# Worked Problems in Binding Immunity Protein 50

The target is immunity protein 50 of a polymorphic toxin system from Actinoplanes; immunity proteins of this kind protect a cell from a toxin. The binder is a minibinder of 94 residues. Every structure and every binding effect described here is computed by a model, not measured at the bench.

Target sequence: MTGWTQALGNPEGILAVYGGEPPELAAVHVHEVTLHRDGPSLTVTVDLPVFPARPPAKWVRERYDVVQIQLRFFGLTDVELRGFGTDPMADIVLSPGDPVRVEIVSPVLTLTASAGFVDVAGISAYQAAGSR

Starting binder sequence: MKIKMIVKPKKKSNNFEEKVYKALHKVFKDYPGIAFNSEEDEDKLIIYLNFPKKYSKKKIKSILKELKEELKDIADVEFELNENEAYFIPYEKD

In the starting model, the binder's helix 1 lies over a nonpolar patch made by the target's F74 and F117. E18, Y21 and K22 pack there, while E17 packs on F74 and forms a salt bridge with the target's R72. H25, further along the helix, packs on G9, N10, F117 and D119 and hydrogen-bonds to D119. The binder's strand 2 runs along another part of the site: A35 packs on E12, the backbone of F36 hydrogen-bonds to N10, and S38 pairs backbone to backbone with A121. N14, in a loop, pairs the same way with G39. Near the C-terminus, E85 packs on K58, I89 on G13, and P90 on V17 and P56. This design is the first baseline.

## Step 1: E18->D + P90->G + Y91->E

Q: Can you tell me whether E18->D + P90->G + Y91->E improves or worsens binding to the target?

A: Worsens it, by a large predicted margin, so the baseline stays. E18 packs on the target's F74 and F117, and P90 packs on V17 and P56; Y91 has no steady contact. With all three changed, the model no longer settles on a reliable placement. Aspartate is shorter than glutamate and glycine has no side chain, so lost packing is a plausible reason, but the mutations can't be separated.

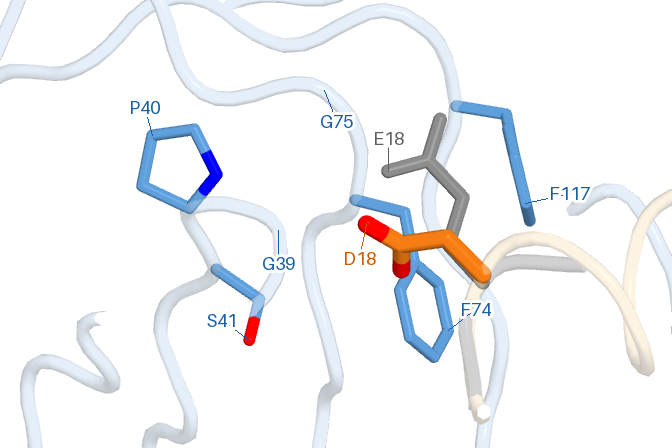
Close-up of E18->D, laid onto the earlier design's pose, with the old side chain gray, the new one orange and target residues including G39, F74 and F117 blue. Only one of the repeated predictions is pictured each time, with dashes for its possible hydrogen bonds; a bond that most other predictions lack is treated as absent in the text.

## Step 2: K61->E

Q: What's the likely effect of K61->E?

A: Likely no real change, and the baseline is kept. K61 sits on helix 2 without a steady target contact, and E61 has none either. Reversing a charge probably matters little this far from the target. The model does add a backbone pairing between the binder's Y91 and the target's A125, with no visible benefit.

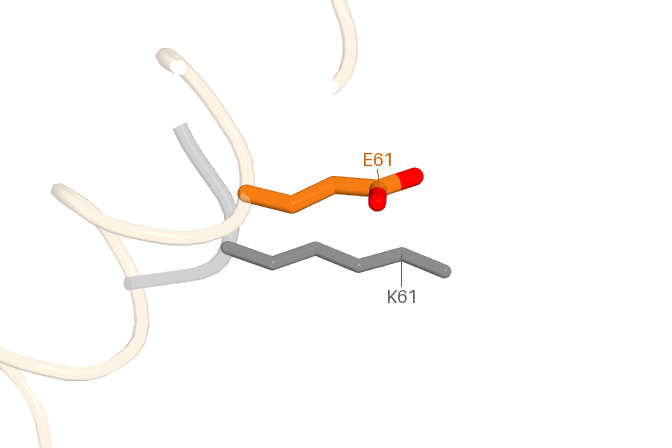
Close-up of K61->E, where no target residue is close enough to be drawn.

## Step 3: A35->R + A86->S

Q: Is A35->R + A86->S harmful or helpful?

A: Harmful, apparently, and severely so; the baseline stands. A35 is a small strand 2 residue packed on the target's E12, while A86 only grazes K58, I123 and S124. The variant has no dependable pose. Arginine's positive charge could in principle suit E12, so its much greater size may be the problem, though A86->S came along and may share the blame.

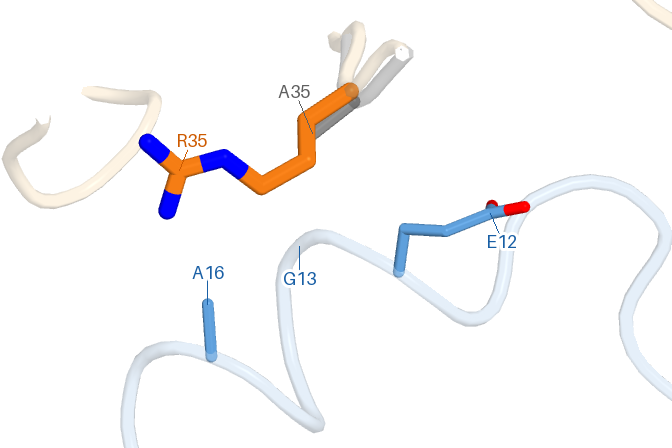
Close-up of A35->R, with target residues E12, G13 and A16.

## Step 4: E17->L + H25->S + A35->E

Q: How does E17->L + H25->S + A35->E alter the way the binder recognises the target?

A: Recognition worsens greatly in the model, and the baseline is unchanged. E17 bridges to the target's R72 and packs on F74, H25 hydrogen-bonds to D119 amid several packing contacts, and A35 packs on E12. The variant's placement can't be trusted, so no new contacts can be read. Leucine cannot keep the salt bridge, and glutamate brings a like charge towards E12; either could contribute, but the trio hides each share.

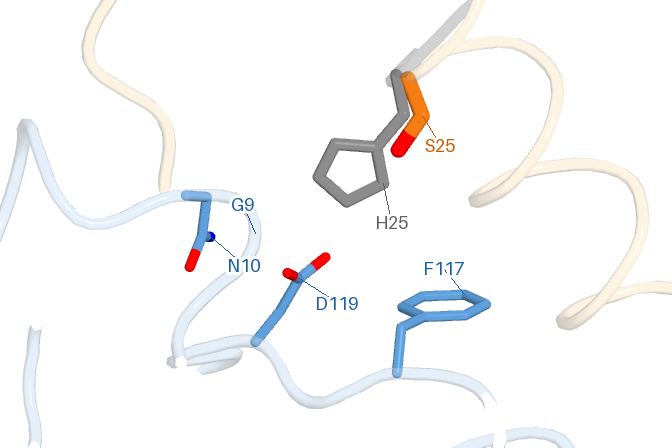
Close-up of H25->S, laid onto the earlier design's pose, with target residues G9, N10, F117 and D119.

## Step 5: E40->P + I47->M

Q: How would binding to the target shift if the binder took on E40->P + I47->M?

A: It would probably strengthen, and the pair becomes the new baseline. E40 is on strand 2 and I47 on strand 3, and neither has a steady target contact before or after. The one recorded interface change is a loss: E85 no longer packs on K58. The contacts therefore don't explain the gain, and nothing shows which mutation matters.

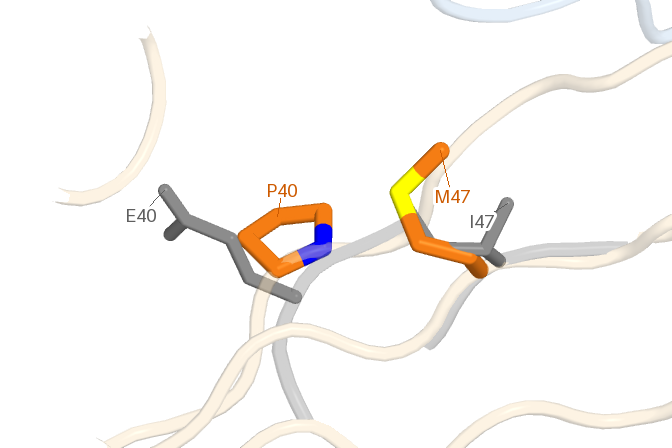
Close-up of E40->P and I47->M, where no target residue is close enough to be drawn.

## Step 6: A35->V + F88->Y + E92->K

Q: If you have time, could you check for me whether A35->V + F88->Y + E92->K gives the target a stronger partner than the running best?

A: No, a much weaker one by prediction, so the baseline holds. V35 still packs on the target's E12 and adds G13, while positions 88 and 92 have no steady contact before or after. Yet the pose shifts, and F36 loses its backbone hydrogen bond to N10. Valine's extra bulk beside F36 may disturb the strand, though the other two mutations are not excluded.

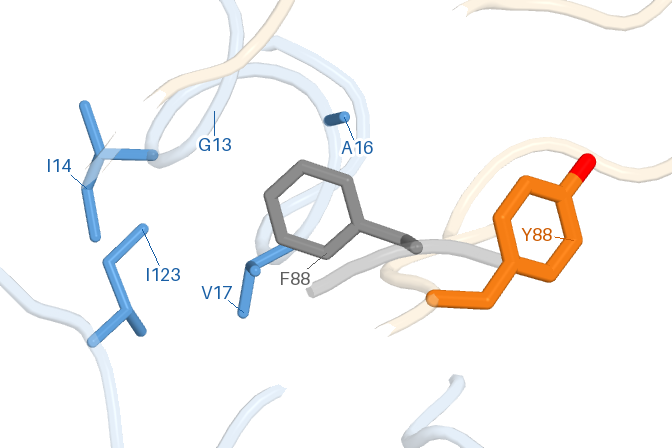
Close-up of F88->Y, with target residues G13, I14, A16, V17 and I123.

## Step 7: K22->H + F88->K

Q: Can you tell me whether K22->H + F88->K improves or worsens binding to the target?

A: Worsens it, according to the model, and the baseline remains. On helix 1, H22 packs on the target's F117 just as K22 does. Position 88, in the C-terminal loop, has no steady contact either way. The binder's pose moves, but the listed contacts don't say why, or which mutation is responsible.

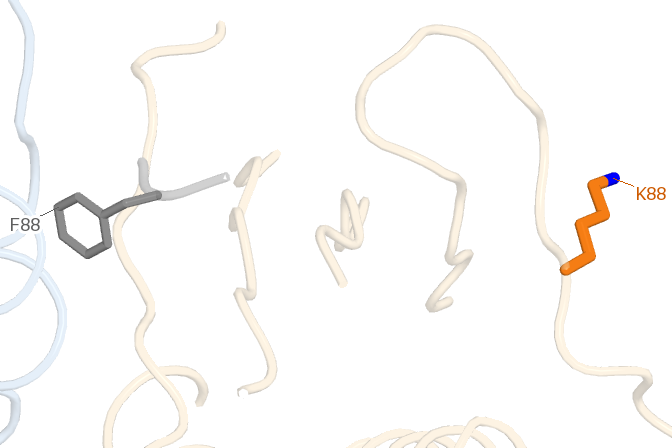
Close-up of F88->K, with the old binder laid onto the new pose and no target residue close enough to be drawn.

## Step 8: K22->V

Q: What's the likely effect of K22->V?

A: Likely no real change, and the baseline stays. K22 packs on the target's F117, and V22 does the same. Valine is shorter and uncharged, so this spot seems to need neither lysine's length nor its charge, only something that can rest against the ring.

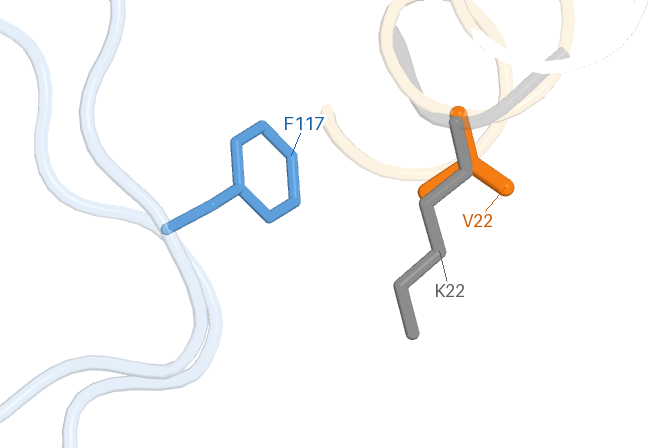
Close-up of K22->V, with target residue F117.

## Step 9: N14->S + H25->L

Q: Is N14->S + H25->L harmful or helpful?

A: Harmful, apparently, and by a wide margin; the baseline is kept. N14 pairs through its backbone with the target's G39, and H25 both packs around G9, N10 and F117 and hydrogen-bonds to D119. With both changed, the predicted pose is unreliable. Leucine is nonpolar and cannot replace a side-chain hydrogen bond to D119, which may be part of the loss, but N14->S is tangled up in it.

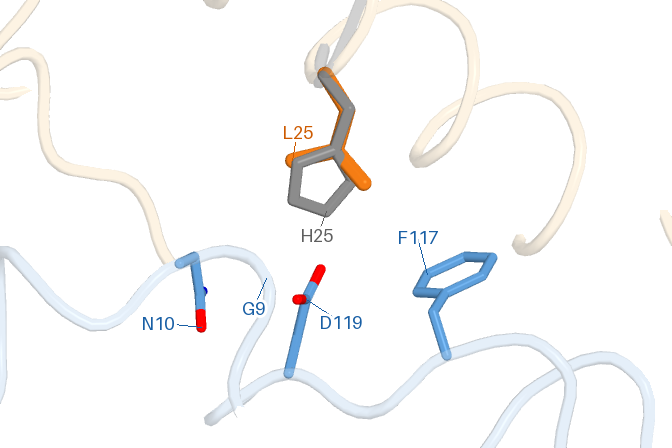
Close-up of H25->L, laid onto the earlier design's pose, with target residues G9, N10, F117 and D119.

## Step 10: F36->A

Q: How does F36->A alter the way the binder recognises the target?

A: Recognition worsens sharply in the prediction, and the baseline stands. F36, on strand 2, packs on the target's N10 and hydrogen-bonds to it through its backbone. A36 only grazes N10 and V120, and H25 loses its packing on N10 too. This mutation is alone, so the loss belongs to it: the large aromatic ring probably helps hold the strand in place.

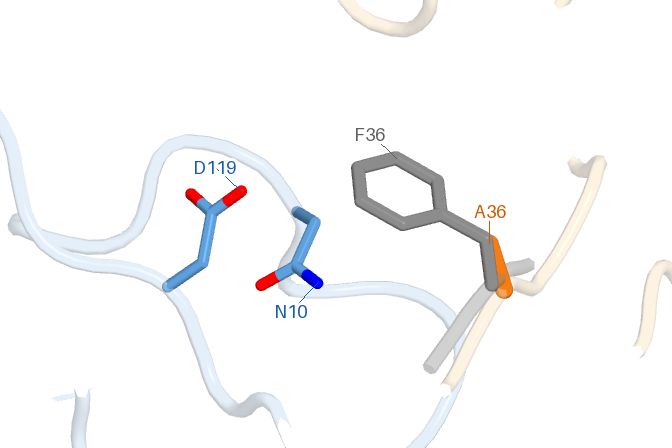
Close-up of F36->A, with target residues N10 and D119.

## Step 11: S38->L

Q: How would binding to the target shift if the binder took on S38->L?

A: It would likely weaken, so the baseline is unchanged. L38 keeps the backbone pairing with the target's A121, but the pose shifts around it. N14 loses its pairing with G39, H25 its packing on D119, and F36 its backbone bond to N10. N15 gains a side-chain hydrogen bond to G39's backbone, which does not make up for this. Leucine is bulkier than serine, and that is probably what the strand accommodates poorly.

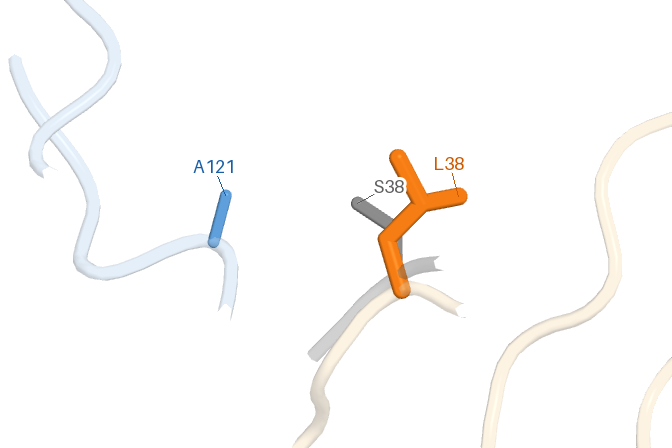
Close-up of S38->L, with target residue A121.

## Step 12: E17->P + F36->H + E92->I

Q: If you have time, could you check for me whether E17->P + F36->H + E92->I gives the target a stronger partner than the running best?

A: No, a far weaker one in the model, and the baseline remains. E17 carries the salt bridge to the target's R72, F36 packs on N10, and E92 has no steady contact. The variant loses any dependable pose. Proline has no charge to offer R72 and fits poorly within a helix, a likely contributor, but F36->H may do as much harm.

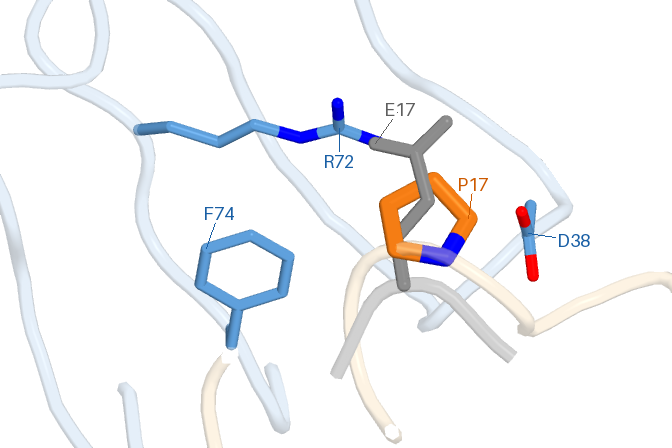
Close-up of E17->P, with target residues D38, R72 and F74.

## Step 13: E18->Y

Q: Can you tell me whether E18->Y improves or worsens binding to the target?

A: Improves it, by prediction, and E18->Y joins the baseline. E18 packs on the target's F74 and F117. Y18 keeps both contacts, adds packing on G39, and hydrogen-bonds to D38 through its backbone. N15 gains a side-chain bond to G39's backbone, while N14's pairing with G39 and E17's packing on F74 are lost. An aromatic ring probably suits two phenylalanines better than a charged side chain does.

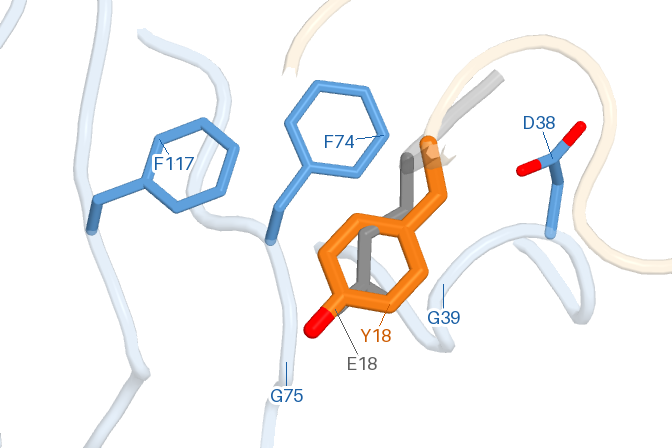
Close-up of E18->Y, with target residues D38, G39, F74, G75 and F117.

## Step 14: Y87->W

Q: What's the likely effect of Y87->W?

A: Likely no real change, and the baseline is kept. Y87, in the C-terminal loop, has no steady contact, whereas W87 packs on the target's G13. One added contact with a glycine, which has no side chain to offer, may simply be worth little.

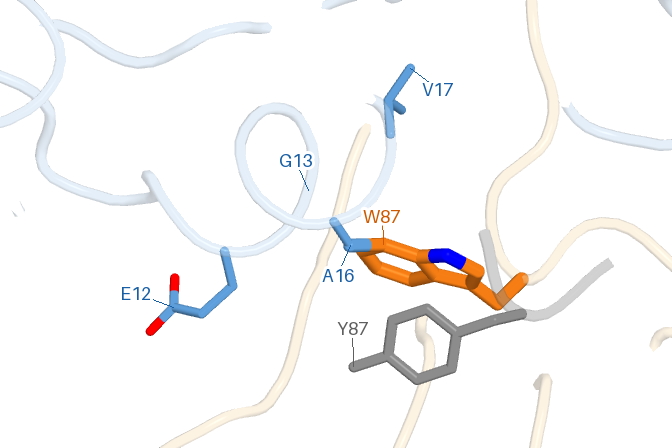
Close-up of Y87->W, with target residues E12, G13, A16 and V17.

## Step 15: G33->L

Q: Is G33->L harmful or helpful?

A: Harmful, apparently, and strongly; the baseline stays. G33 sits in a loop and only grazes the target's E12, as does L33. The damage shows elsewhere: E17 leaves D38, H25 no longer packs on D119, and S38 loses its side-chain bond to A121's backbone. New packing of E17 on F74 and Y18 on G75 doesn't compensate. Glycine is uniquely flexible, so the loop may need it for its shape.

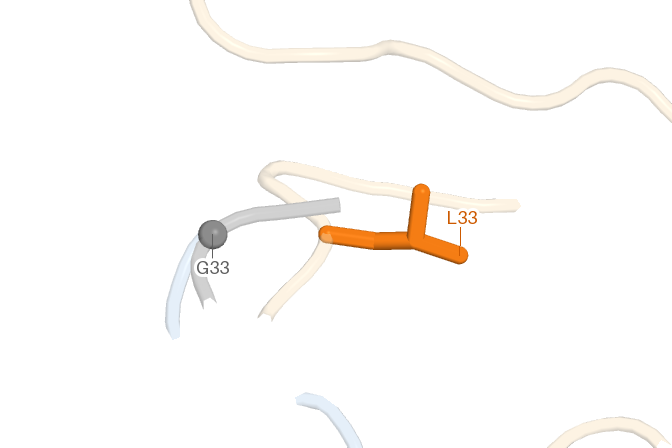
Close-up of G33->L, with the old binder laid onto the new pose and no target residue close enough to be drawn.

## Step 16: Y91->F

Q: How does Y91->F alter the way the binder recognises the target?

A: Recognition is unchanged, as far as the model can tell, and the baseline stays. Y91 lightly touches the target's I123 and S124; F91 lightly touches A16 instead. The mutation removes only a hydroxyl group, which seems not to be needed here.

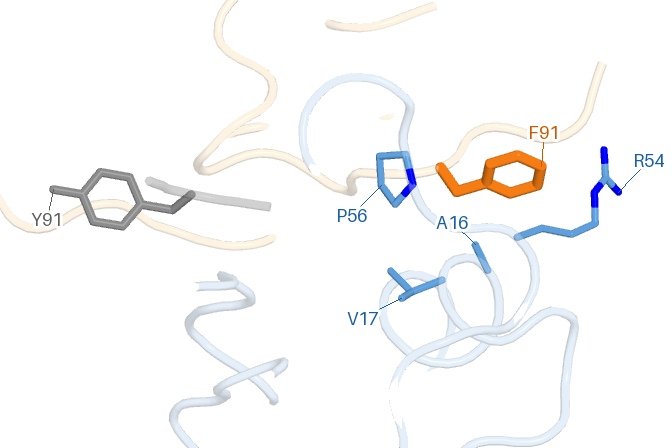
Close-up of Y91->F, with the old binder laid onto the new pose and target residues A16, V17, R54 and P56.

## Step 17: N37->T + Y91->F + K93->R

Q: How would binding to the target shift if the binder took on N37->T + Y91->F + K93->R?

A: It would probably strengthen, and all three mutations enter the baseline. N37, on strand 2, only grazes the target's V120, A121, G122 and I123, while T37 packs firmly on the last three. F91 and R93 make light contacts, both touching A16. S38 loses its side-chain bond to A121's backbone. Since Y91->F alone looks neutral in step 16, N37->T is the likelier source, perhaps because threonine is less polar, but K93->R is not ruled out.

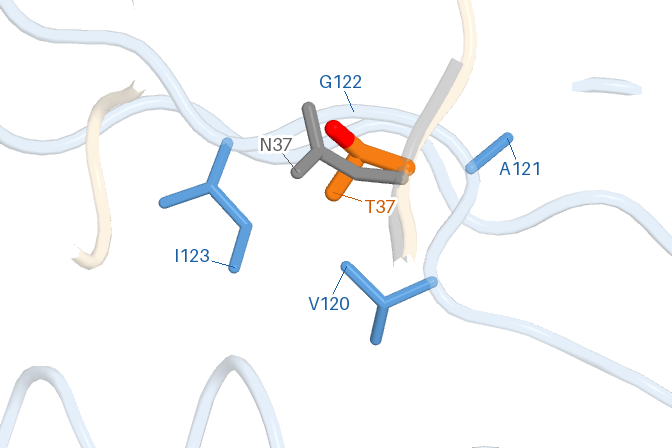
Close-up of N37->T, with target residues V120, A121, G122 and I123.

## Step 18: Y18->D + F36->R + F88->K

Q: If you have time, could you check for me whether Y18->D + F36->R + F88->K gives the target a stronger partner than the running best?

A: No, a much weaker one by prediction, and the baseline is not replaced. Y18 packs on the target's G39, F74 and F117, F36 packs on N10, and F88 has no steady contact. No trustworthy pose survives. Two aromatic contacts give way to charged side chains, which probably suit those surfaces less well, though the shares can't be divided.

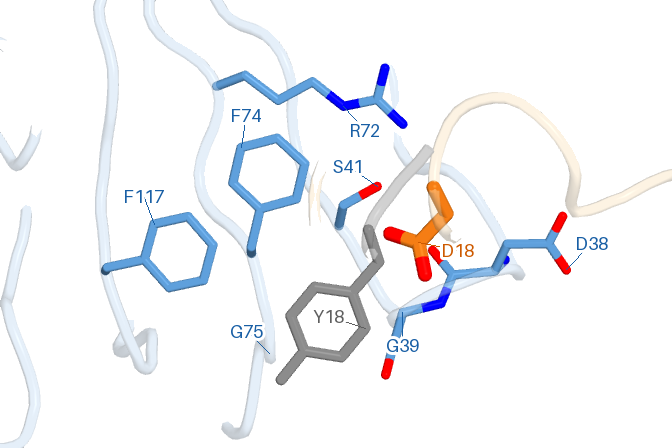
Close-up of Y18->D, with target residues D38, G39, F74 and F117 among those drawn.

## The best design

The overall best is the baseline from step 17, which carries E18->Y, N37->T, E40->P, I47->M, Y91->F and K93->R. It is predicted to bind far better than the start, with a confidently modelled interface.

Final binder sequence: MKIKMIVKPKKKSNNFEYKVYKALHKVFKDYPGIAFTSEPDEDKLIMYLNFPKKYSKKKIKSILKELKEELKDIADVEFELNENEAYFIPFERD

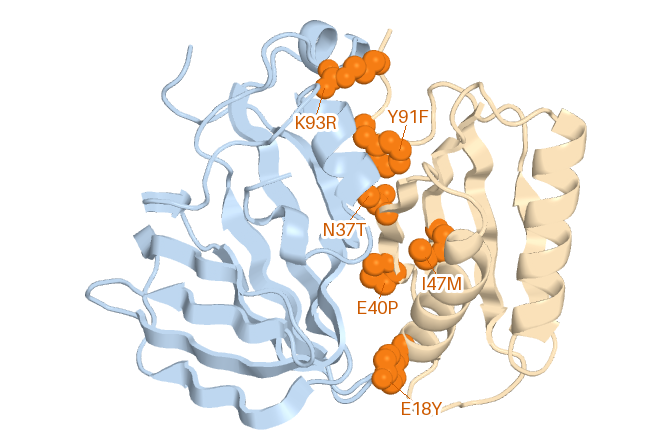
The whole final complex, with the target pale blue, the binder pale orange and the side chains that differ from the start as orange spheres.

## What this target wants from a binder

The predictions favor a helix that lays aromatic side chains over the target's F74 and F117. Tyrosine at position 18 is the clearest case, since it was tested alone, and Y21 packs on the same patch. Position 22 is more forgiving: lysine and valine look equivalent against F117.

Beside that patch, they favor keeping E17, whose negative charge meets the target's R72, and H25, which hydrogen-bonds to D119. Every variant that changes either one does far worse, but always in company, so this advice is likely rather than proven.

Along strand 2, F36 deserves the most protection: alanine alone costs a great deal, and histidine and arginine fare badly in combinations. A small residue looks best at 35, where arginine, glutamate and valine all sit in much weaker designs, though never alone. Serine at 38 is favored over bulky leucine, and threonine at 37 probably helps by packing on A121, G122 and I123. G33 contacts little, yet replacing it with leucine is costly.

Changes at 61, 87 and 91 look neutral when made alone. The gain from E40->P + I47->M has no explanation in the contacts, a reminder that not every improvement is visible at the interface. What the predictions advise against is bulk in the strand or its neighboring loop, and loss of the aromatic residues at 18 and 36.